Interviewer: How does a small protein hold on to a helical surface where leucines sit among arginines and acids? Greasy side chains can cover the leucines, but every charge or polar group buried along the way needs a partner. The target here is a sigma factor 70 region 4 type 2 domain-containing protein from Sphingobium, and the binder is a 94-residue minibinder. In bacteria, region 4 of such sigma factors typically recognizes promoter DNA.
The target's sequence: MTRVTLSPSDRERLRAALAQLPPLSRIVYLLHARDGRGFAEIAFLIGEDIHAVEIHLARALEQLLSALDGGADP
The starting binder's sequence: MSERAFFFFSLIIFSILSNSKDLEYVFKILLSVLKKNSSSKIALRAYRLVEELYEEYKKRNGKDFYKEIKEKLKEEMREEYSDEDYKEFLEILD

A model of the two together, with the target as the first chain:
Amino acid sequence: MTRVTLSPSDRERLRAALAQLPPLSRIVYLLHARDGRGFAEIAFLIGEDIHAVEIHLARALEQLLSALDGGADP
Amino acid sequence: MSERAFFFFSLIIFSILSNSKDLEYVFKILLSVLKKNSSSKIALRAYRLVEELYEEYKKRNGKDFYKEIKEKLKEEMREEYSDEDYKEFLEILD
Repeated sequence: MTRVTLSPSDRERLRAALAQLPPLSRIVYLLHARDGRGFAEIAFLIGEDIHAVEIHLARALEQLLSALDGGADP
Repeated sequence: MSERAFFFFSLIIFSILSNSKDLEYVFKILLSVLKKNSSSKIALRAYRLVEELYEEYKKRNGKDFYKEIKEKLKEEMREEYSDEDYKEFLEILD
């Protein structure tokens, strides 16, 4: 009886979820989580205010949660 | 419910919290998103974790908070994921 190995599907799910994010939400998420940039710096880079940065990040997190939970939004 | 999915989502939460200099904004966003999606069992579990971390953040004025997050998350992840899994997660962000 062979054990089931860890599937690469988790990596594909995360990459697919990131790729399906709206472009600006994906950019905001990556600038913050990967590059460690503060919200004020991100706002400057994308030409919007901090409230817009908050909205983009919230949108990214919500879609990532949905994708990882296994519930697809049509 | 997949515990693997929860650990992947907690890695996302951890990366934001450990890298952020805007922790008050990040906590507000996380709690709002997780509360809004509370029909998900993963979101409920994550909400409780983030709520506990936020209470610790407020108590400690942010000092030593990054260390506490790292230790708590490593403790939860050691049973299912290795350091190789965390390195793989970071590569996906690239």

Designer: Everything we discuss here, structures and outcomes alike, is computed; nothing has been measured. In the starting model, the binder's helix 1 lays F8, F9, I12 and I16 along the target's Y29, L61, L64, L65 and L68. Its helix 2 covers the target's F39 and A58, and its helix 5 reaches the target's R11 and L14.

Interviewer: Take E79V first. E79 is in a binder loop and has no steady partner on the target. What does the replacement do?

Designer: It is predicted to be harmless, with no real change in rank, so the starting design remains the working design. V79 now touches the target's T2 and V4, while the binder's S20 loses its hydrogen bond to the target's H32. The small gain and the small loss may simply offset each other.

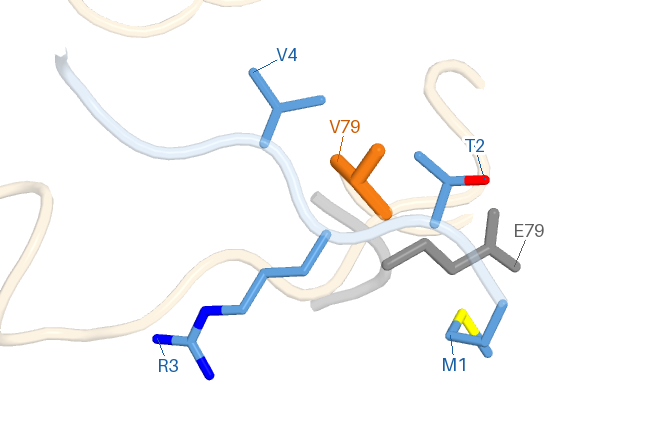
E79V, with the old side chain in gray, the new one in orange and the target's M1, T2, R3 and V4 in blue. Here and below, any dashes link polar atoms that lie close in one sampled model; the text goes by what most predictions agree on, which may be fewer bonds.

Interviewer: Next is S15N, in the middle of the binder's helix 1. S15 only grazes the target's Y29 and A33.

Designer: This mutant outperforms the starting design in silico and becomes the working design. N15 rests against the target's A33 and hydrogen-bonds to its backbone, which S15 doesn't do. The longer amide side chain probably satisfies a polar backbone group that serine leaves alone.

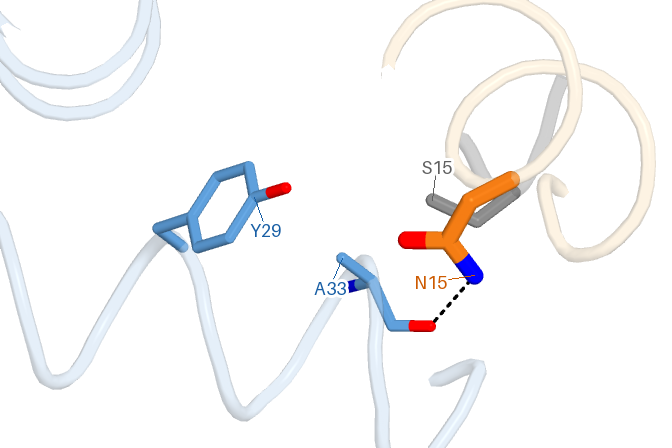
S15N beside the target's Y29 and A33.

Interviewer: Now a double replacement in the same helix, F8L/N19M. F8 lies against the target's L6, D10 and L68, and N19 hydrogen-bonds to the backbone of the target's A33.

Designer: The pair is expected to enhance affinity, and it is carried forward. L8 keeps D10 and L68, gives up L6, and adds the target's R13 and L14. M19 trades the hydrogen bond for nonpolar contact with A33, whose backbone N15 still engages. Two nonpolar side chains plausibly suit this greasy stretch, but the mutant can't say which of them matters more.

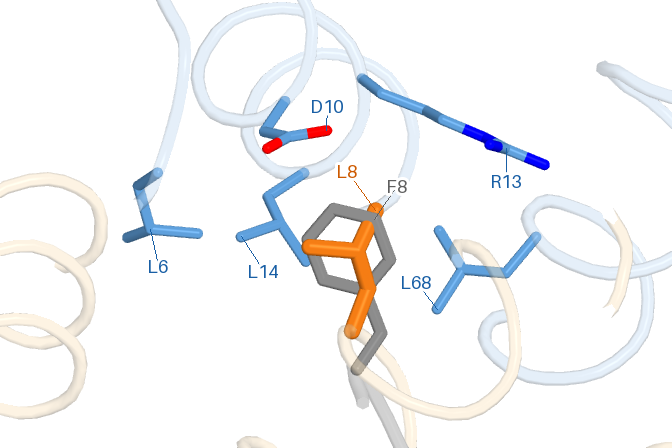
F8L near the target's L6, D10, R13, L14 and L68.

Interviewer: Then D85L/D94Q, both near the end of the binder. D85, in helix 5, touches the target's T5 and hydrogen-bonds to the backbone of its L6. D94, in the last loop, is only loosely near the target's R34.

Designer: Together they are computed to be favorable, and this mutant is the new working design. L85 packs against the target's V4, T5 and L6, so a polar contact gives way to a broader nonpolar one. Q94 is as loosely placed as D94 was. Leucine's match to V4 and L6 is the likelier source of the gain, though the two replacements are never tested apart.

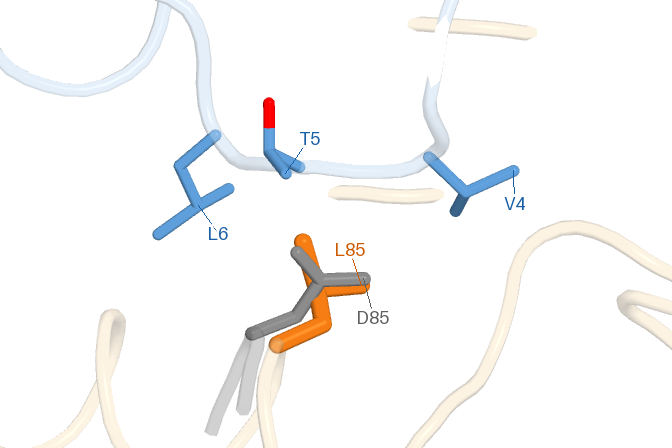
D85L against the target's V4, T5 and L6.

Interviewer: D22E/Q94N comes next. D22 sits in the loop after the binder's helix 1, touching the target's G38 and F39 and hydrogen-bonding to the backbone of F39. Q94 is still at the edge, near R34.

Designer: The pair is predicted to be harmful, and by a large margin, so the working design stays as it is. The model no longer settles on a docked arrangement it trusts, which leaves no new contacts to read. D22 has much more to lose than Q94, but this mutant alone can't assign the blame.

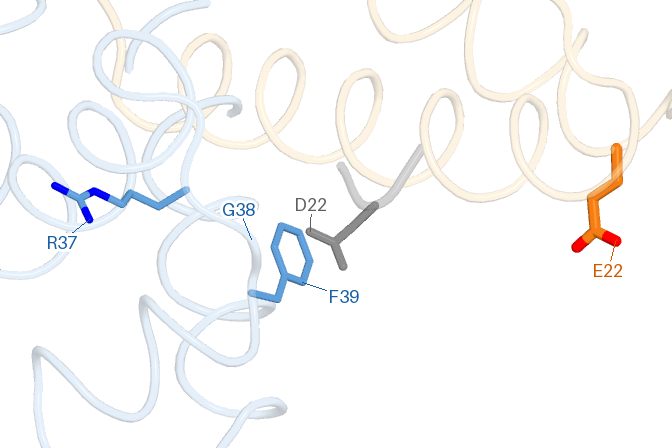
D22E laid onto the working design's pose, near the target's R37, G38 and F39.

Interviewer: What about E80D/L93M? E80 is in a loop, just grazing the target's V4. L93, in helix 5, packs against the target's L30 and R34, and its backbone hydrogen-bonds to R34.

Designer: It ranks far lower, and the working design is kept. Again the model offers no docking it is sure of. Both replacements are modest, and the old contacts don't explain so large a drop, nor do they show which change causes it.

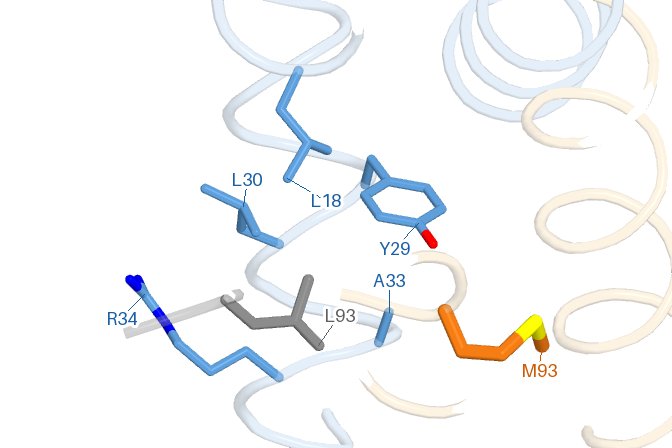
L93M laid onto the working design's pose, near the target's L18, Y29, L30, A33 and R34.

Interviewer: I16A/R78G removes more bulk. I16, in helix 1, packs against the target's Y29, H32 and L61, and its backbone hydrogen-bonds to H32. R78, in a loop, has no steady partner.

Designer: The mutant is predicted to be harmless: it ranks level with the working design, which doesn't change. A16 hardly reaches H32, and a few contacts made by the binder's D22, Y25 and I92 disappear as well. The contact list would suggest a cost, so it doesn't account for this result.

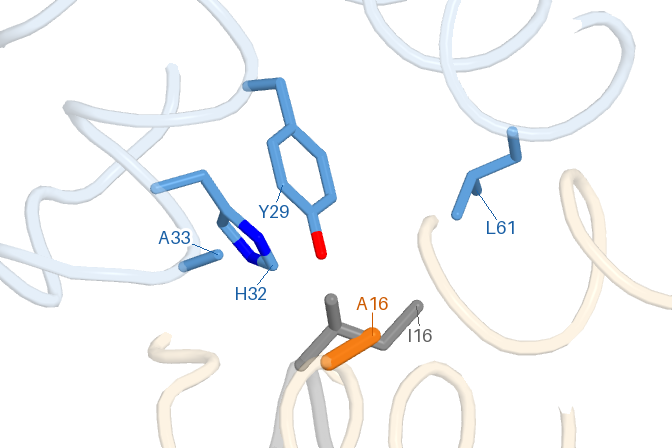
I16A facing the target's Y29, H32, A33 and L61.

Interviewer: Consider K21R/S40E, in two binder loops. K21 lies against the target's G38, and S40 hydrogen-bonds to the target's D69.

Designer: This is another near tie, and the working design stays. R21 gains a salt bridge with the target's E41, a contact with R37 and a hydrogen bond to the backbone of G36. E40, however, puts a negative charge close to the negative D69. The new attraction and the new repulsion may roughly cancel.

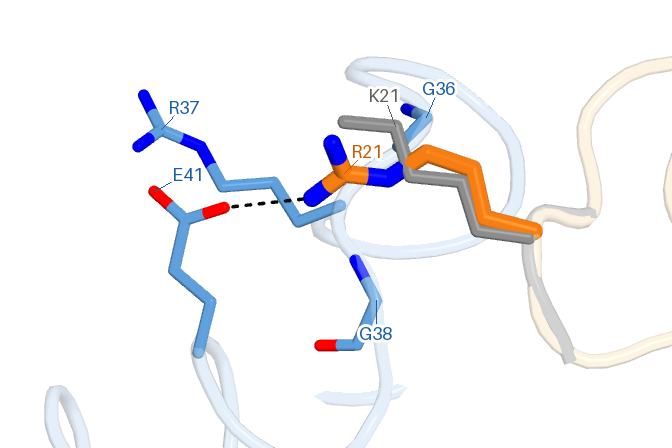
K21R among the target's G36, R37, G38 and E41.

Interviewer: A43Y/E79K is next. A43, in helix 3, makes a small contact with the target's L65, while E79 still has no steady partner.

Designer: It underperforms the working design in silico and is dropped. Y43 does gain contacts, packing on the target's L65 and D69 and hydrogen-bonding to the backbone of S66. Meanwhile the binder's L8 loses R13 and L14, and I16 loses Y29. The bulky tyrosine may be shifting helix 1, but K79 changes too, so the cause stays open.

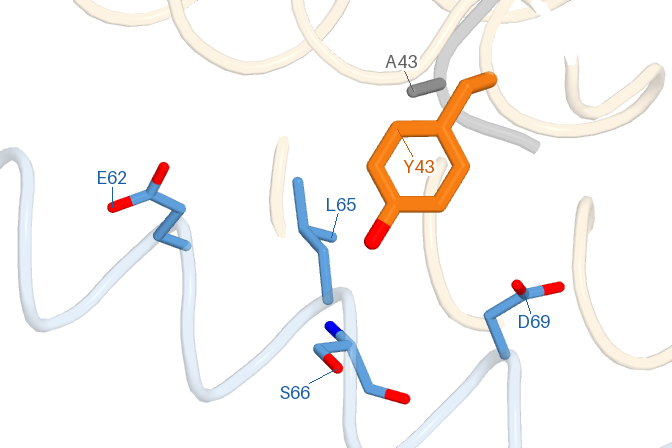
A43Y close to the target's E62, L65, S66 and D69.

Interviewer: Now E79V returns, this time on the current working design. Does the new background matter?

Designer: Apparently it does, because here the replacement is predicted to be harmful, and the working design is retained. V79 packs on the target's V4. Elsewhere the binder's S20 and V26 gain contact with H32, while I16 swaps Y29 for L57. That tally looks no poorer than before, so the contacts don't explain the drop.

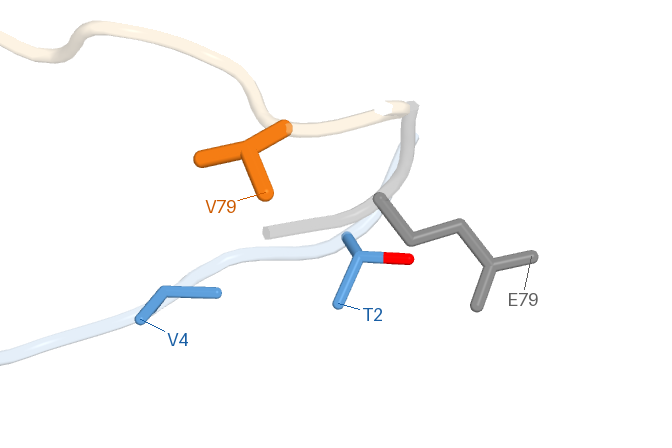
E79V on the later background, near the target's T2 and V4.

Interviewer: N15T/M19N revisits two earlier positions in helix 1. N15 holds the backbone of the target's A33, and M19 packs on A33 and G36.

Designer: The pair is expected to reduce affinity, so neither replacement is kept. T15 barely meets A33 and makes no hydrogen bond there. N19 makes one to the same backbone, but gives up methionine's nonpolar contacts. One polar link seems to be exchanged for another at the cost of packing, though the two effects aren't separated.

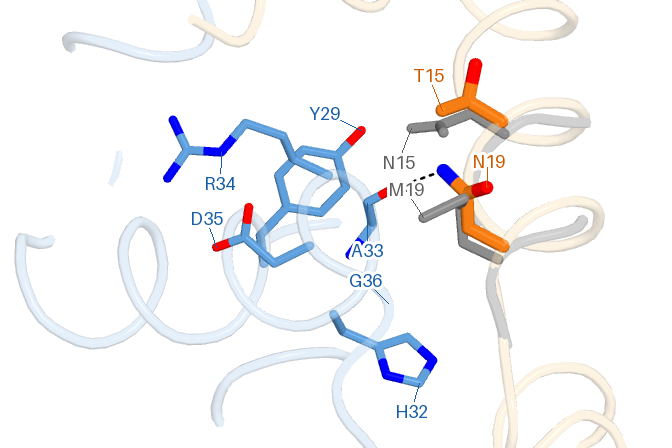
M19N and N15T along the target's Y29, H32, A33, R34, D35 and G36.

Interviewer: K74S is far from all this. K74 is in helix 4 and touches nothing on the target.

Designer: Even so, it ranks lower, and the working design stands. S74 has no target contact either, and the binder's K21 and V33 actually gain some. Nothing at the interface explains the loss.

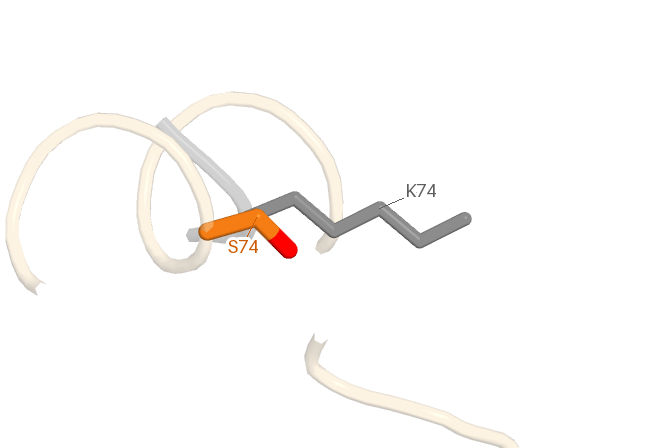
K74S, a site with no target residue close enough to draw.

Interviewer: Let's try D22E alone, with Q94 left in place.

Designer: It is computed to be strongly unfavorable, so the working design keeps D22. Confidence in the docking collapses as it did for the pair, which shows that D22E is enough to cause the loss. Glutamate has the same charge but is longer, so the loop site probably has little room for the extra length.

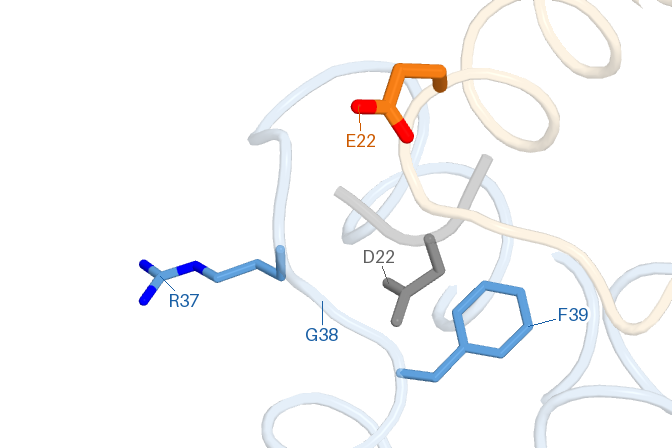
D22E alone, laid onto the working design's pose near the target's R37, G38 and F39.

Interviewer: N15Y puts a large aromatic ring where N15 hydrogen-bonds to the backbone of A33.

Designer: It is predicted to be very harmful and goes no further. Y15 only skims A33, the hydrogen bond is gone, and the binder's M19 loses G36. Tyrosine is probably too bulky for a spot that suits a compact polar side chain.

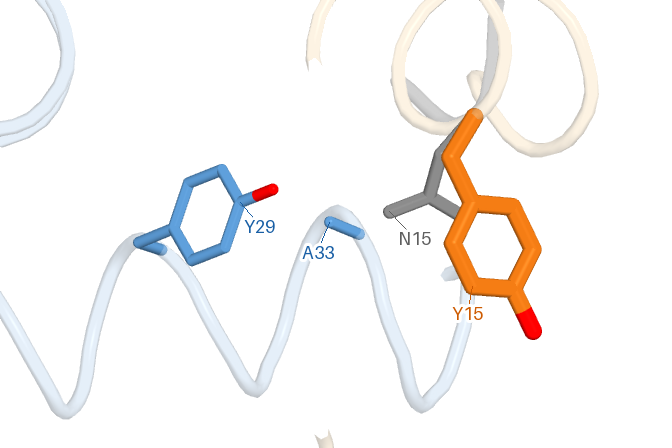
N15Y next to the target's Y29 and A33.

Interviewer: V26L/N37K changes two helix 2 positions. V26 packs on the target's F39, and N37 packs on L65 and hydrogen-bonds to E62.

Designer: The mutant ranks far below the working design, which is unchanged. No trusted docking emerges. A lysine near the acidic E62 might have been expected to help, so charge offers no ready explanation, and the two replacements can't be told apart.

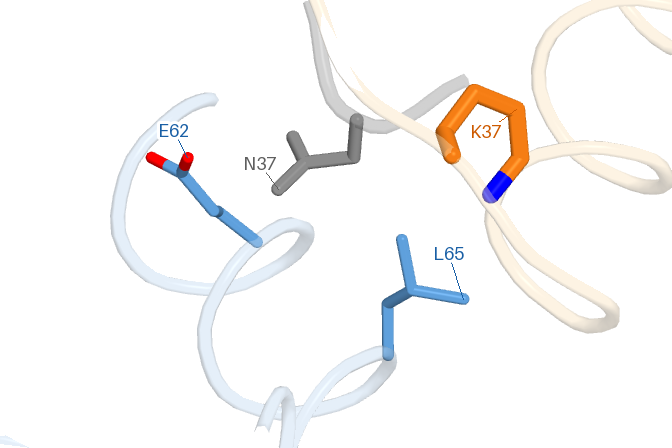
N37K laid onto the working design's pose, near the target's E62 and L65.

Interviewer: In A5V/E88Q, A5 sits in helix 1, just brushing the target's R13 and L68. E88, in helix 5, packs on T5 and L6, hydrogen-bonds to the backbone of L6 and forms a salt bridge with R11.

Designer: The pair is neither better nor worse by prediction, so the working design holds. V5 packs on L68. Q88 keeps T5 and L6 and replaces the salt bridge to R11 with a hydrogen bond. Glutamine is close to glutamate in size and still polar, which may be why so little changes.

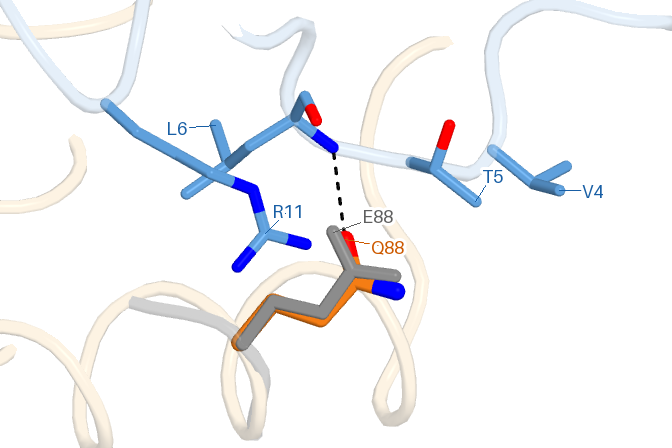
E88Q by the target's V4, T5, L6 and R11.

Interviewer: D22Q asks another question of that loop: what if the side chain is longer and also uncharged?

Designer: It is predicted to be severely harmful, and D22 stays. Once more the model loses its confident docking. Since glutamate and glutamine both fail here, added length is the simplest shared reason, and keeping the charge is evidently not enough.

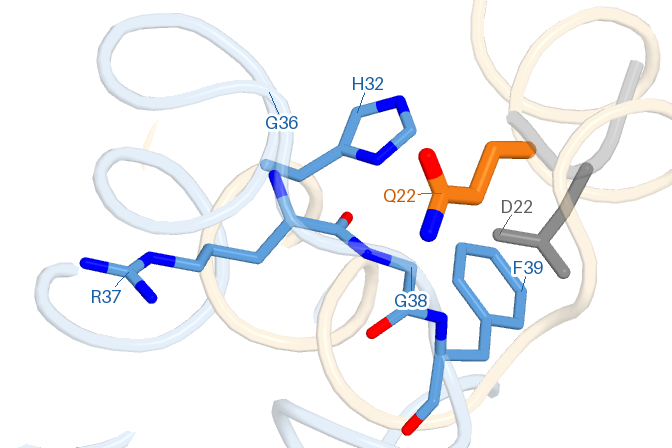
D22Q laid onto the working design's pose, near the target's H32, G36, R37, G38 and F39.

Interviewer: So which design finishes on top?

Designer: The one carrying F8L/S15N/N19M/D85L/D94Q, which is predicted to rank far above the starting design.
The final binder's sequence: MSERAFFLFSLIIFNILSMSKDLEYVFKILLSVLKKNSSSKIALRAYRLVEELYEEYKKRNGKDFYKEIKEKLKEEMREEYSDELYKEFLEILQ

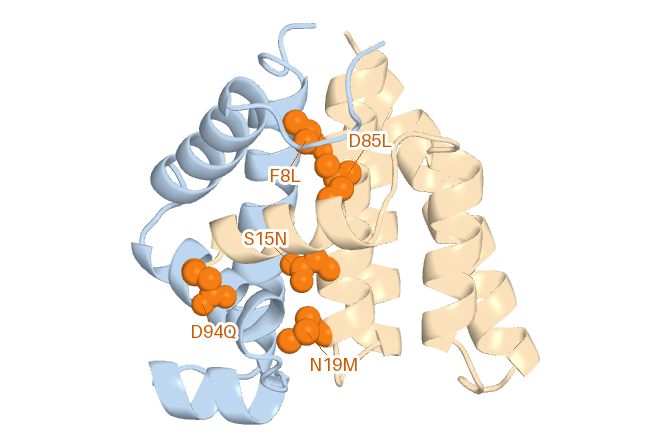
The whole final complex, with the target in pale blue, the binder in pale orange and the changed side chains as orange spheres.

Interviewer: What does this target want from a binder?

Designer: The predictions favor a nonpolar spine on helix 1. L8, F9, I12 and M19 cover the target's leucines, Y29 and A33, although the gains at 8 and 19 arrive together. I16 belongs to that spine too, yet trimming it to alanine, alongside R78G, costs nothing by prediction. Within the spine, position 15 wants asparagine to hold the backbone of A33. Serine ranks lower, tyrosine much lower, and threonine does poorly in a pair with M19N.

The loop after helix 1 needs a short acid at position 22, facing G38 and F39; both longer side chains tried there are strongly disfavored. On helix 5, leucine at 85 suits V4, T5 and L6, with the caveat that D94Q comes with it. Position 88 needs a polar side chain for R11 and the backbone of L6, and glutamate or glutamine appears to serve.

The predictions also advise caution where contacts say little. E80D/L93M and V26L/N37K both fail badly with no culprit identified, so those four residues are best left alone. K74 is better kept as well, and so is E79, whose replacement by valine is neutral at first but harmful later. Filling space at 43 with tyrosine is doubtful, since it is tried only with E79K. More contacts don't reliably mean a better predicted binder: what this surface seems to reward is nonpolar cover over its leucines, and compact polar groups where its backbone needs a partner.